# A nanobody on the helical face of a ferritin

The nanobody covered a patch of an Actinomycetes ferritin formed by neighboring helices and an adjoining loop. The surface was rich in glutamates, with small and hydrophobic side chains between them and a few basic residues nearby. Every structure here was modeled, and the effects on binding are estimates that no experiment has tested.

Target sequence: MKMSEDLEVGFGRQITREFGSAMLYRQLAIELELRDLPGMASWMRAHATEELGHADRLIAHLVARGNHPLIGDITVPSIKADNVTELFEIALEAEQEISEAIRELYRLAEEQGDIDSRPTIDWFISEQIEEEDTVGEIVGRLRMVEEDGSGLLRIDAELASSGA

Starting nanobody: QVQLQESGGGLVQAGGSLRLSCAAAGRTSSIRAVGWFRQAPGKEREFVGTMGWYLGVTYYADSVKGRFIISRDNAKNTVYLQMNSLKPEDTAVYYCAAKVLSRDRSSEYQYWGQGTQVTVSS

Modelled complex:
């Protein structure tokens, strides 16, 4: 059964946000590469790929329901960060934006009585809890080293091995 | 330290439109979201809507959904509140507020503008 037009538009906006998130992670990777932190950059690129998978999961749901997913305009904001910690704080904020958008999509589906979307939205709710936790932990560790070079290089090496 | 300045308030007839601006200055690179709030005389301050800074995610209070639109101009560090189909109950002082990057992952808005009066006459 096709979802309502309002919910279809809501899912389309979410698909666009997931692509936007992928582009943001790619920009963050560029910023880290320019700072000679290739392990952190690799981690960001891996997460950009994961966000593309998130968009694909939403697209698959709409197509399976007989709806017509539309990708909207994507704007990648200018990244202005003073240090490495702020780059990951930007990633955390972006994840929090997505988490709020997923909560709104859940509320819209409930308002529309759309039960068939629950497994998909529930998956994203759980995924966002894990995403915020993962990025938040990295932010916490970066705050601990306070931009110390050896600390940054240690975290860089760790993320190089875990981004696969 | 972020400074916020609202503008664009005024008197408008019911059914009319008005656009508020929230200009941000200072360390604007730390902004993670801009929210709009309003407070009518004798009432508690009420959430109107918010926009995330990096992905542009918007969320609105039910009372304004479909009538109010938040947008931004990245080049000017300015967030707008387009208010359409205004009703007398929209009369209030409107505040913009910013959440900034912080250590405690607080959901609180840390910086507030001084407010701009919107009056909707019948």
């Amino acid at each position: 059964m096709k979802m309502s037009e309002d919910l279809e538009v809501g899912f389309g906006r979410q698909i666009t946000r997931e692509f936007g998130s992928a582009m943001l992670y790619r920009q963050l990777a560029i910023e880290l590469e320019l700072r000679d932190l290739p392990g952190m950059a690799s981690w960001m690129r891996a997460h950009a790929t994961e966000e593309l998978g998130h968009a694909d999961r939403l697209i698959a749901h709409l197509v399976a329901r007989g709806n017509h997913p539309l990708i909207g305009d994507i704007t990648v904001p200018s990244i202005k960060a003073d240090n490495v910690t702020e780059l990951f704080e930007i990633a955390l904020e972006a994840e929090q934006e997505i988490s709020e958008a997923i909560r709104e999509l859940y509320r819209l589906a409930e308002e529309q009585g759309d039960i068939d979307s629950r497994p998909t939205i529930d998956w994203f709710i759980s995924e966002q809890i894990e995403e915020e936790d993962t990025v938040g932990e990295i932010v916490g560790r970066l705050r601990m080293v306070e931009e110390d070079g050896s600390g940054l290089l240690r975290i860089d090496a760790e993320l190089a091995s875990s981004g696969a | 330290q972020v400074q916020l300045q609202e503008s664009g308030g005024g008197l408008v007839q019911a059914g009319g439109s008005l656009r508020l601006s929230c200009a941000a200055a200072g360390r604007t690179s730390s902004i993670r979201a801009v929210g709009w709030f309003r407070q009518a005389p004798g009432k508690e301050r009420e959430f109107v809507g918010t926009m995330g800074w990096y992905l542009g995610v918007t969320y609105y209070a039910d009372s304004v959904k479909g009538r109010f639109i938040i947008s931004r101009d990245n080049a000017k560090n300015t967030v707008y509140l387009q208010m359409n189909s205004l009703k007398p109950e929209d009369t209030a002082v409107y505040y913009c507020a910013a959440k900034v990057l912080s250590r405690d992952r607080s959901s609180e808005y840390q910086y507030w503008g001084q407010g701009t009066q919107v009056t909707v006459s019948s």

Numbering runs sequentially along each chain, without antibody conventions. Initially, the binder's CDR1 loop met target Lys80, Asp82 and Glu93, its CDR2 lay across the helices around Glu97, and its CDR3 reached Glu89, Leu92 and Arg143. Each step made substitutions in the reference, meaning the best design so far. Substituted residues always belong to the binder.

## 1. Arg27 to Lys, Gly52 to Ser, Tyr59 to Arg

This combination underperformed badly in silico. In the reference, Arg27 formed a salt bridge with target Asp82, Gly52 grazed Glu97, and Tyr59 rested against Glu104. The variant could not be placed reliably, so its contacts were unknown and no single substitution could be blamed. The starting design remained the reference.

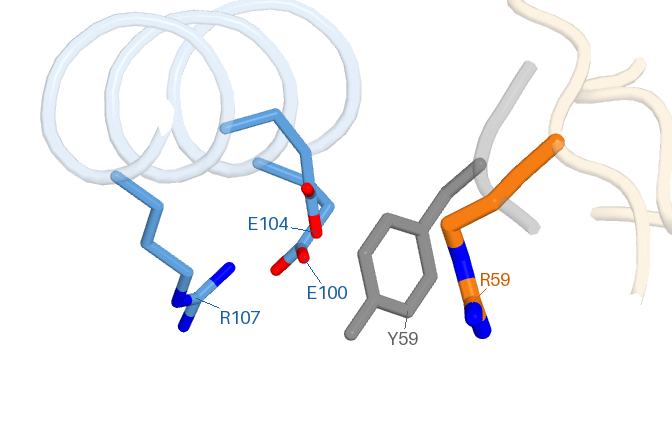
Tyr59 to Arg near target Glu100, Glu104 and Arg107, with the old side chain gray, the new one orange and target residues blue. Only one of the repeated predictions is pictured each time, with dashes for its possible hydrogen bonds; the text goes by what most predictions agree on, which may be fewer bonds.

## 2. Gly52 to Arg, Leu55 to Ile

The pair brought a large predicted loss and was dropped. Leu55 had nestled among target Ser21, Ala94, Glu97 and Ile98, while Gly52 lay at the edge of Glu97. Arginine needs far more room than glycine, and isoleucine branches closer to the backbone than leucine, but no dependable model emerged to show either effect.

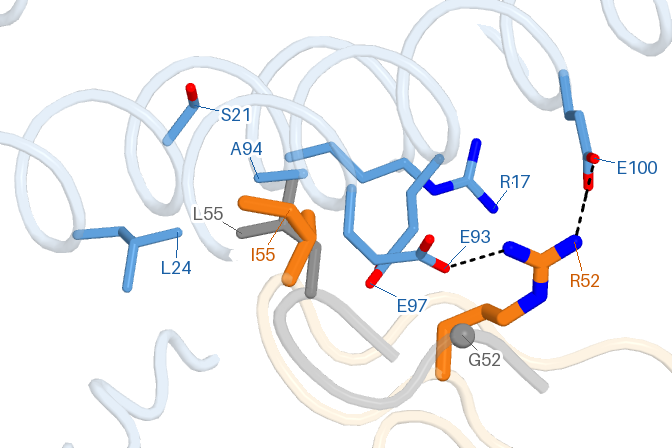
Gly52 to Arg and Leu55 to Ile, with target Ser21, Glu93, Ala94 and Glu97.

## 3. Tyr54 to Glu, Gly56 to Leu

These substitutions were predicted to be very harmful and were discarded. Tyr54 had leaned on target Pro77, Ile90 and Glu93, and both original residues hydrogen-bonded to Glu97 through the backbone. Added negative charge or a crowded loop could have been responsible, though the variant's placement was too uncertain to tell.

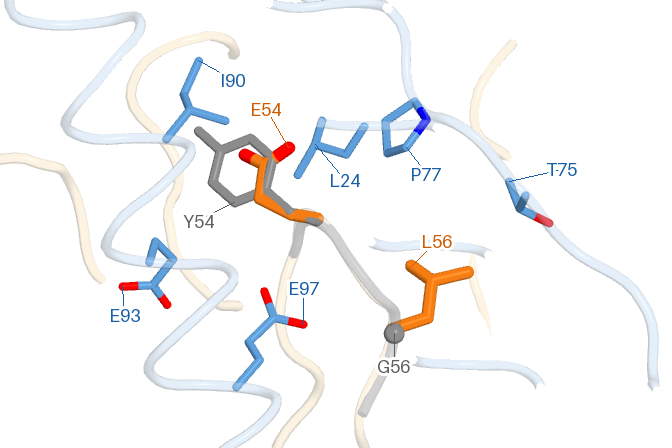
Tyr54 to Glu and Gly56 to Leu, with target Pro77, Ile90, Glu93 and Glu97.

## 4. Gly56 to Asp, Leu101 to Gly

The variant underperformed in silico, leaving the reference unchanged. Asp56 preserved the backbone hydrogen bond to target Glu97, but Gly101 made no lasting contact where leucine had touched Glu89. The cost may have come from that lost packing, from placing an acid near Glu97, or from both.

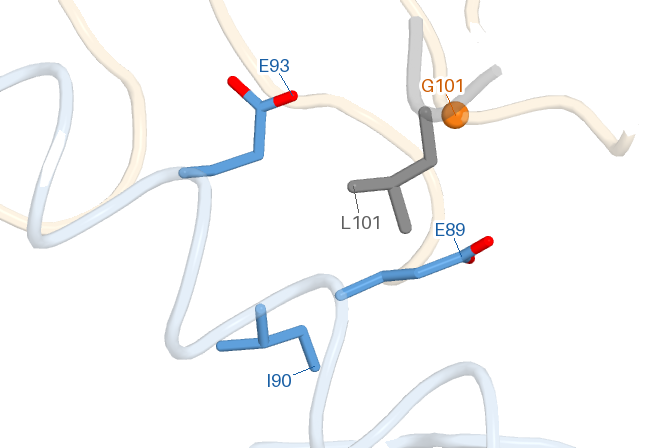
Leu101 to Gly, with target Glu89, Ile90 and Glu93.

## 5. Leu55 to Ile

Alone, this substitution was predicted to stabilize the complex, and it entered the reference. Isoleucine kept leucine's contacts with target Ser21, Ala94, Glu97 and Ile98, including the backbone bond, and also reached Arg17. Its branching apparently suited this largely nonpolar hollow better. The result also pointed to Arg52 as the likely problem in step 2.

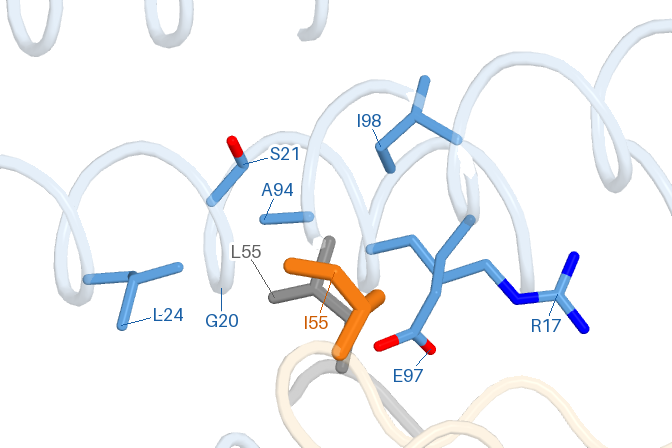
Leu55 to Ile, with target Arg17, Ser21, Ala94, Glu97 and Ile98.

## 6. Tyr54 to His, Tyr59 to Phe

A large predicted loss followed, and the pair was set aside. In the reference, Tyr54 now lay against target Leu24, Ile90 and Glu93, while Tyr59 only brushed Glu104. Both replacements were still aromatic, yet the model found no convincing arrangement, so contacts could not explain the result.

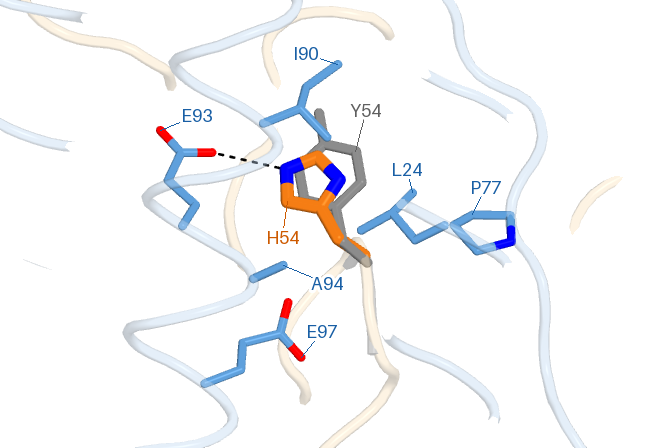
Tyr54 to His, with target Leu24, Ile90, Glu93 and Glu97.

## 7. Tyr54 to Thr, Val57 to Ile, Arg103 to Gly

This trio was predicted to destabilize the complex severely and was not kept. It removed the ring that covered target Leu24 and Ile90, enlarged the valine beside Glu97 and Ala101, and deleted the side chain touching Arg143. With no trustworthy structure, these effects could not be separated.

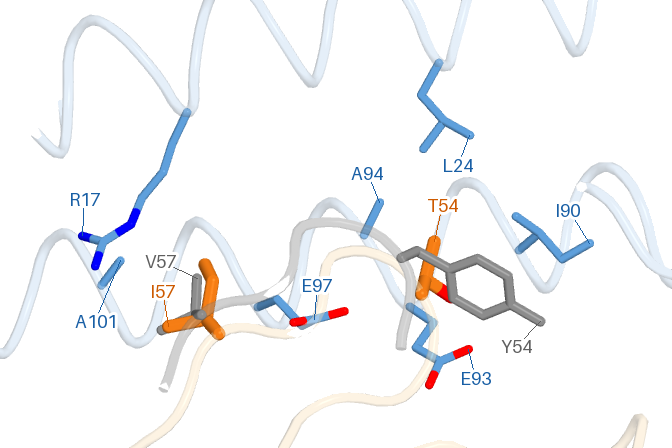
Tyr54 to Thr and Val57 to Ile, with target Leu24, Ile90, Glu97 and Ala101.

## 8. Tyr59 to Phe

The substitution was predicted to be harmless but offered no advantage, so the reference kept tyrosine. Phenylalanine settled against target Glu100 and Glu104, whereas tyrosine had only skimmed Glu104. The hydroxyl seemed dispensable, which suggested that His54 had been the difficulty in the design of step 6.

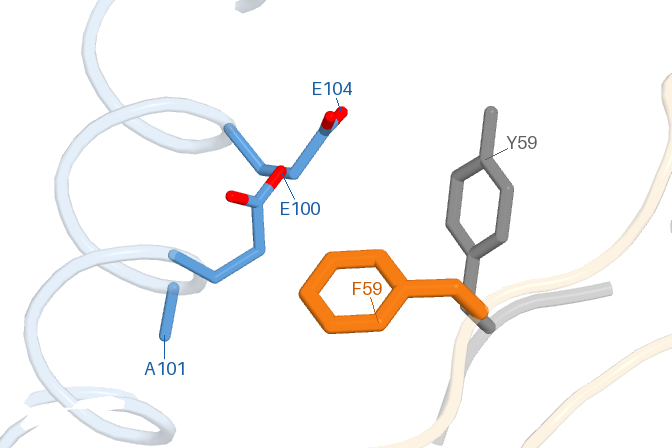
Tyr59 to Phe, with target Glu100, Ala101 and Glu104.

## 9. Gly52 to Asn, Leu101 to Tyr

The design fell far behind the reference in silico and was dropped. Both substitutions added bulk, one beside target Glu97 and the other where leucine touched Glu89. No reliable complex was obtained. Every replacement of Gly52 so far had accompanied such a result, hinting at limited room there.

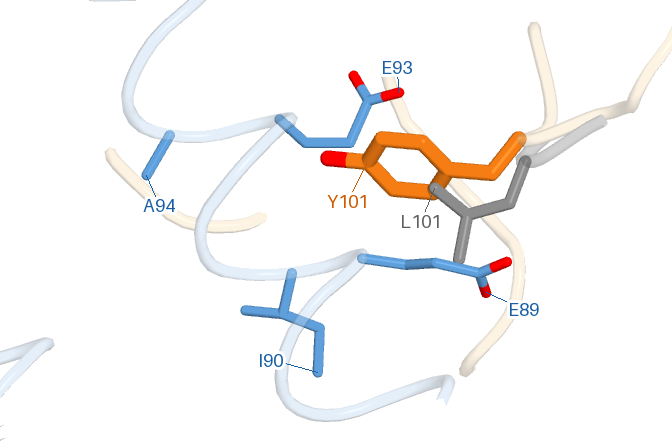
Leu101 to Tyr, laid onto the earlier design's pose, with target Glu89, Ile90 and Glu93.

## 10. Gly52 to Ala, Tyr54 to Phe

These changes produced a large predicted loss and were rejected. Gly52, next to target Glu97, gained only a methyl group, and Tyr54, over Leu24, Ile90 and Glu93, lost only its hydroxyl. The binder's position again became uncertain. Position 52 might need glycine's small size or backbone freedom, although it was never changed alone.

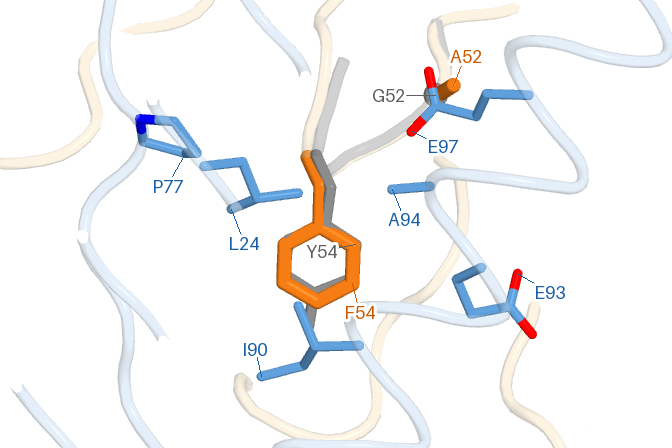
Gly52 to Ala and Tyr54 to Phe, laid onto the earlier design's pose, with target Leu24, Ile90, Glu93 and Glu97.

## 11. Ser29 to Asn, Arg32 to Ser, Tyr59 to Phe

This variant outperformed the reference in silico, and all three substitutions were carried forward. Serine at 29 had simply touched target Lys80. Asparagine, whose amide can donate and accept hydrogen bonds, added bonds to the Lys80 backbone and Asp82. Ser32 stayed against Glu93 but gave up arginine's salt bridge, and Phe59 again met Glu100 and Glu104. Since Phe59 alone had been neutral, the gain probably arose in CDR1, though its two substitutions were not tested separately.

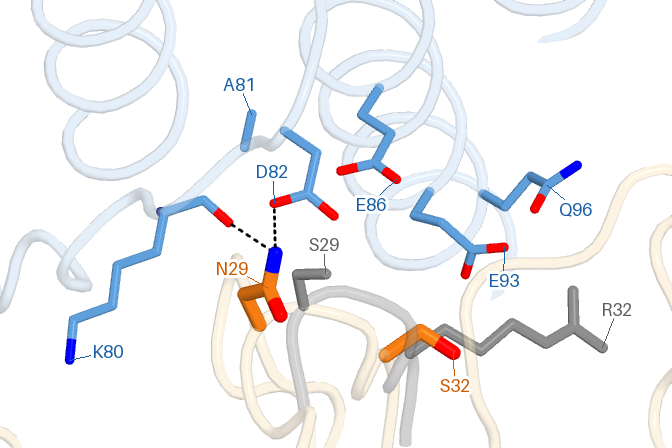
Ser29 to Asn and Arg32 to Ser, with target Lys80, Asp82 and Glu93.

## 12. Asn29 to Lys, Arg103 to Tyr

The pair was predicted to be harmful, so the reference stood. Lys29 exchanged asparagine's hydrogen bonds for a salt bridge with target Asp82, while bringing positive charge close to Lys80. Tyr103 lay against Val139, Gly140 and Arg143 but lost the backbone hydrogen bond to Arg143. The new contacts may not have repaid those lost, and either substitution could have been responsible.

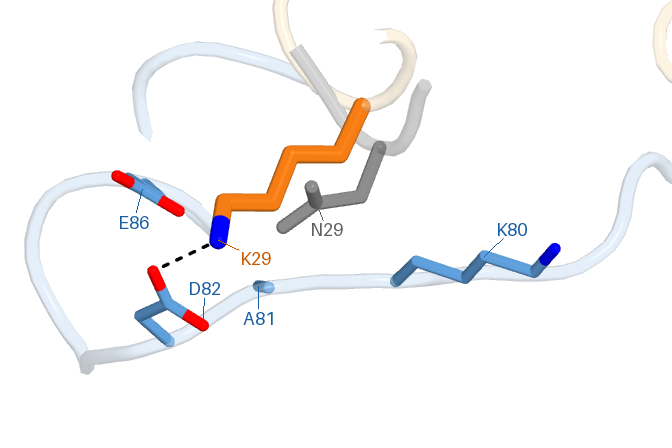
Asn29 to Lys, with target Lys80, Ala81, Asp82 and Glu86.

## 13. Tyr54 to His, Leu101 to Arg

Together these gave a predicted gain and became part of the reference. His54 gave up tyrosine's contact with target Leu24, kept Ile90 and the Glu97 backbone bond, reached Ala94, and hydrogen-bonded to Glu93. Leu101 had rested on Glu89, Ile90 and Glu93, whereas Arg101 formed salt bridges with the glutamates. Elsewhere, Asn29 lost its bond to the Lys80 backbone.

The contrast with step 6 suggested that histidine's value depended on its surroundings, which now included Arg101 and the altered CDR1.

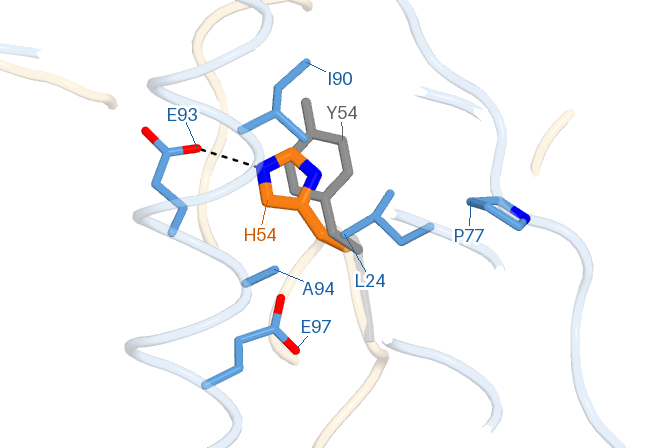
Tyr54 to His, with target Leu24, Ile90, Glu93, Ala94 and Glu97.

## 14. Ile55 to Val

Shortening this side chain was predicted to destabilize the complex, and isoleucine stayed. Valine retained target Arg17, Ala94, Glu97 and Ile98 but no longer reached Ser21. Of the three residues tried, only isoleucine packed against both Arg17 and Ser21, suggesting that length and branching both mattered.

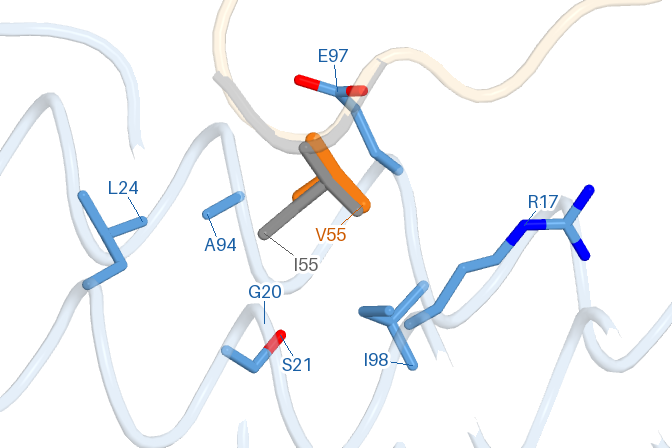
Ile55 to Val, with target Arg17, Ser21, Ala94 and Ile98.

## 15. Arg103 to Phe

This substitution was neutral in silico and was not adopted. Arg103 had sat near the like charge of target Arg143, and phenylalanine replaced that potential repulsion with packing. The unchanged outcome suggested that this edge of the interface contributed little.

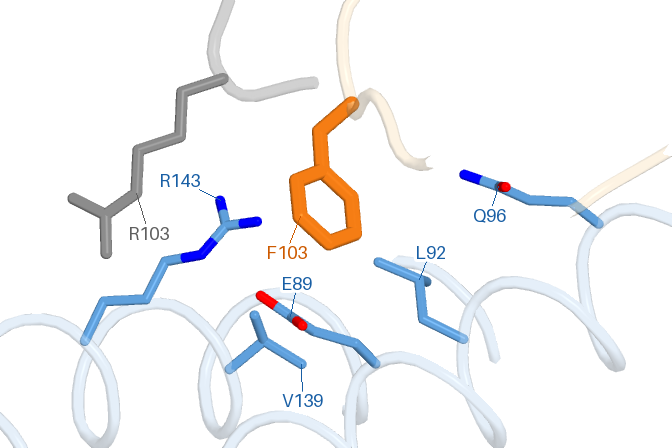
Arg103 to Phe, with the old binder laid onto the new pose, near target Leu92, Val139 and Arg143.

## 16. His54 to Phe

Phenylalanine underperformed histidine in silico and was not kept. It touched target Pro77, Ile90 and Glu93 and preserved the Glu97 backbone bond, but lost the Ala94 contact and the hydrogen bond to Glu93. Asn29 regained its bond to the Lys80 backbone, which did not compensate. In this setting, histidine's polar ring apparently mattered more than a larger nonpolar surface.

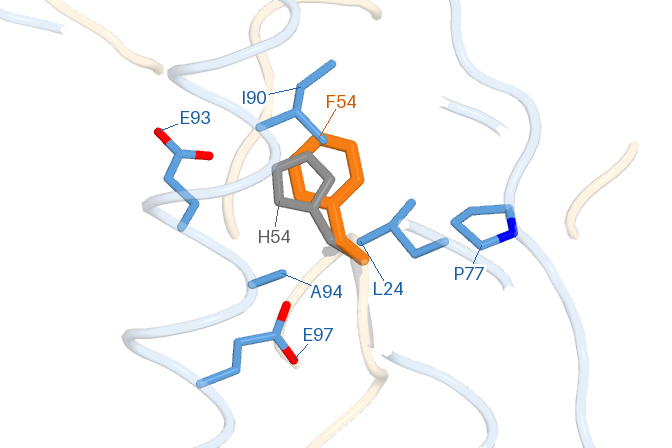
His54 to Phe, with target Pro77, Ile90, Glu93, Ala94 and Glu97.

## The final design

The best design was that of step 13, carrying Asn29, Ser32, His54, Ile55, Phe59 and Arg101. It far outperformed the start in silico, and its interface was modeled with confidence.

Final nanobody: QVQLQESGGGLVQAGGSLRLSCAAAGRTNSISAVGWFRQAPGKEREFVGTMGWHIGVTFYADSVKGRFIISRDNAKNTVYLQMNSLKPEDTAVYYCAAKVRSRDRSSEYQYWGQGTQVTVSS

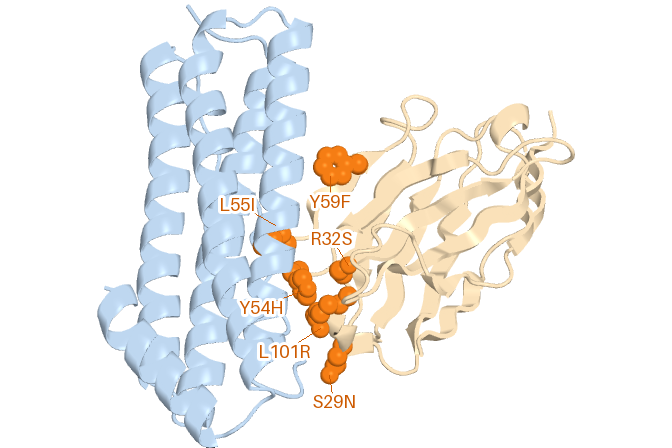
The whole final complex, with the target pale blue, the binder pale orange and side chains that differ from the start as orange spheres.

## What this target wants from a binder

The predictions favored a CDR2 whose backbone, from Trp53 through Val57, hydrogen-bonded to target Glu97. Within it, isoleucine at 55 best filled the hollow between Arg17, Ser21, Ala94 and Ile98. Histidine at 54 suited Ile90 and Glu93 in the design that also had Arg101 bridging Glu89 and Glu93, though it fared poorly in an earlier setting.

At the target's loop, the favored design paired Arg27 with Asp82 and Glu86, and placed the neutral, polar Asn29 against Lys80 and Asp82. A small serine sufficed at 32. Position 59 accepted tyrosine or phenylalanine, and 103 accepted arginine or phenylalanine.

The predictions argued against shortening Ile55 or replacing His54 with phenylalanine. More tentatively, since these changes came only in combinations, they discouraged replacing Gly52 or Gly56, adding acids near the target's glutamates, putting lysine at 29, and removing the side chain at 101.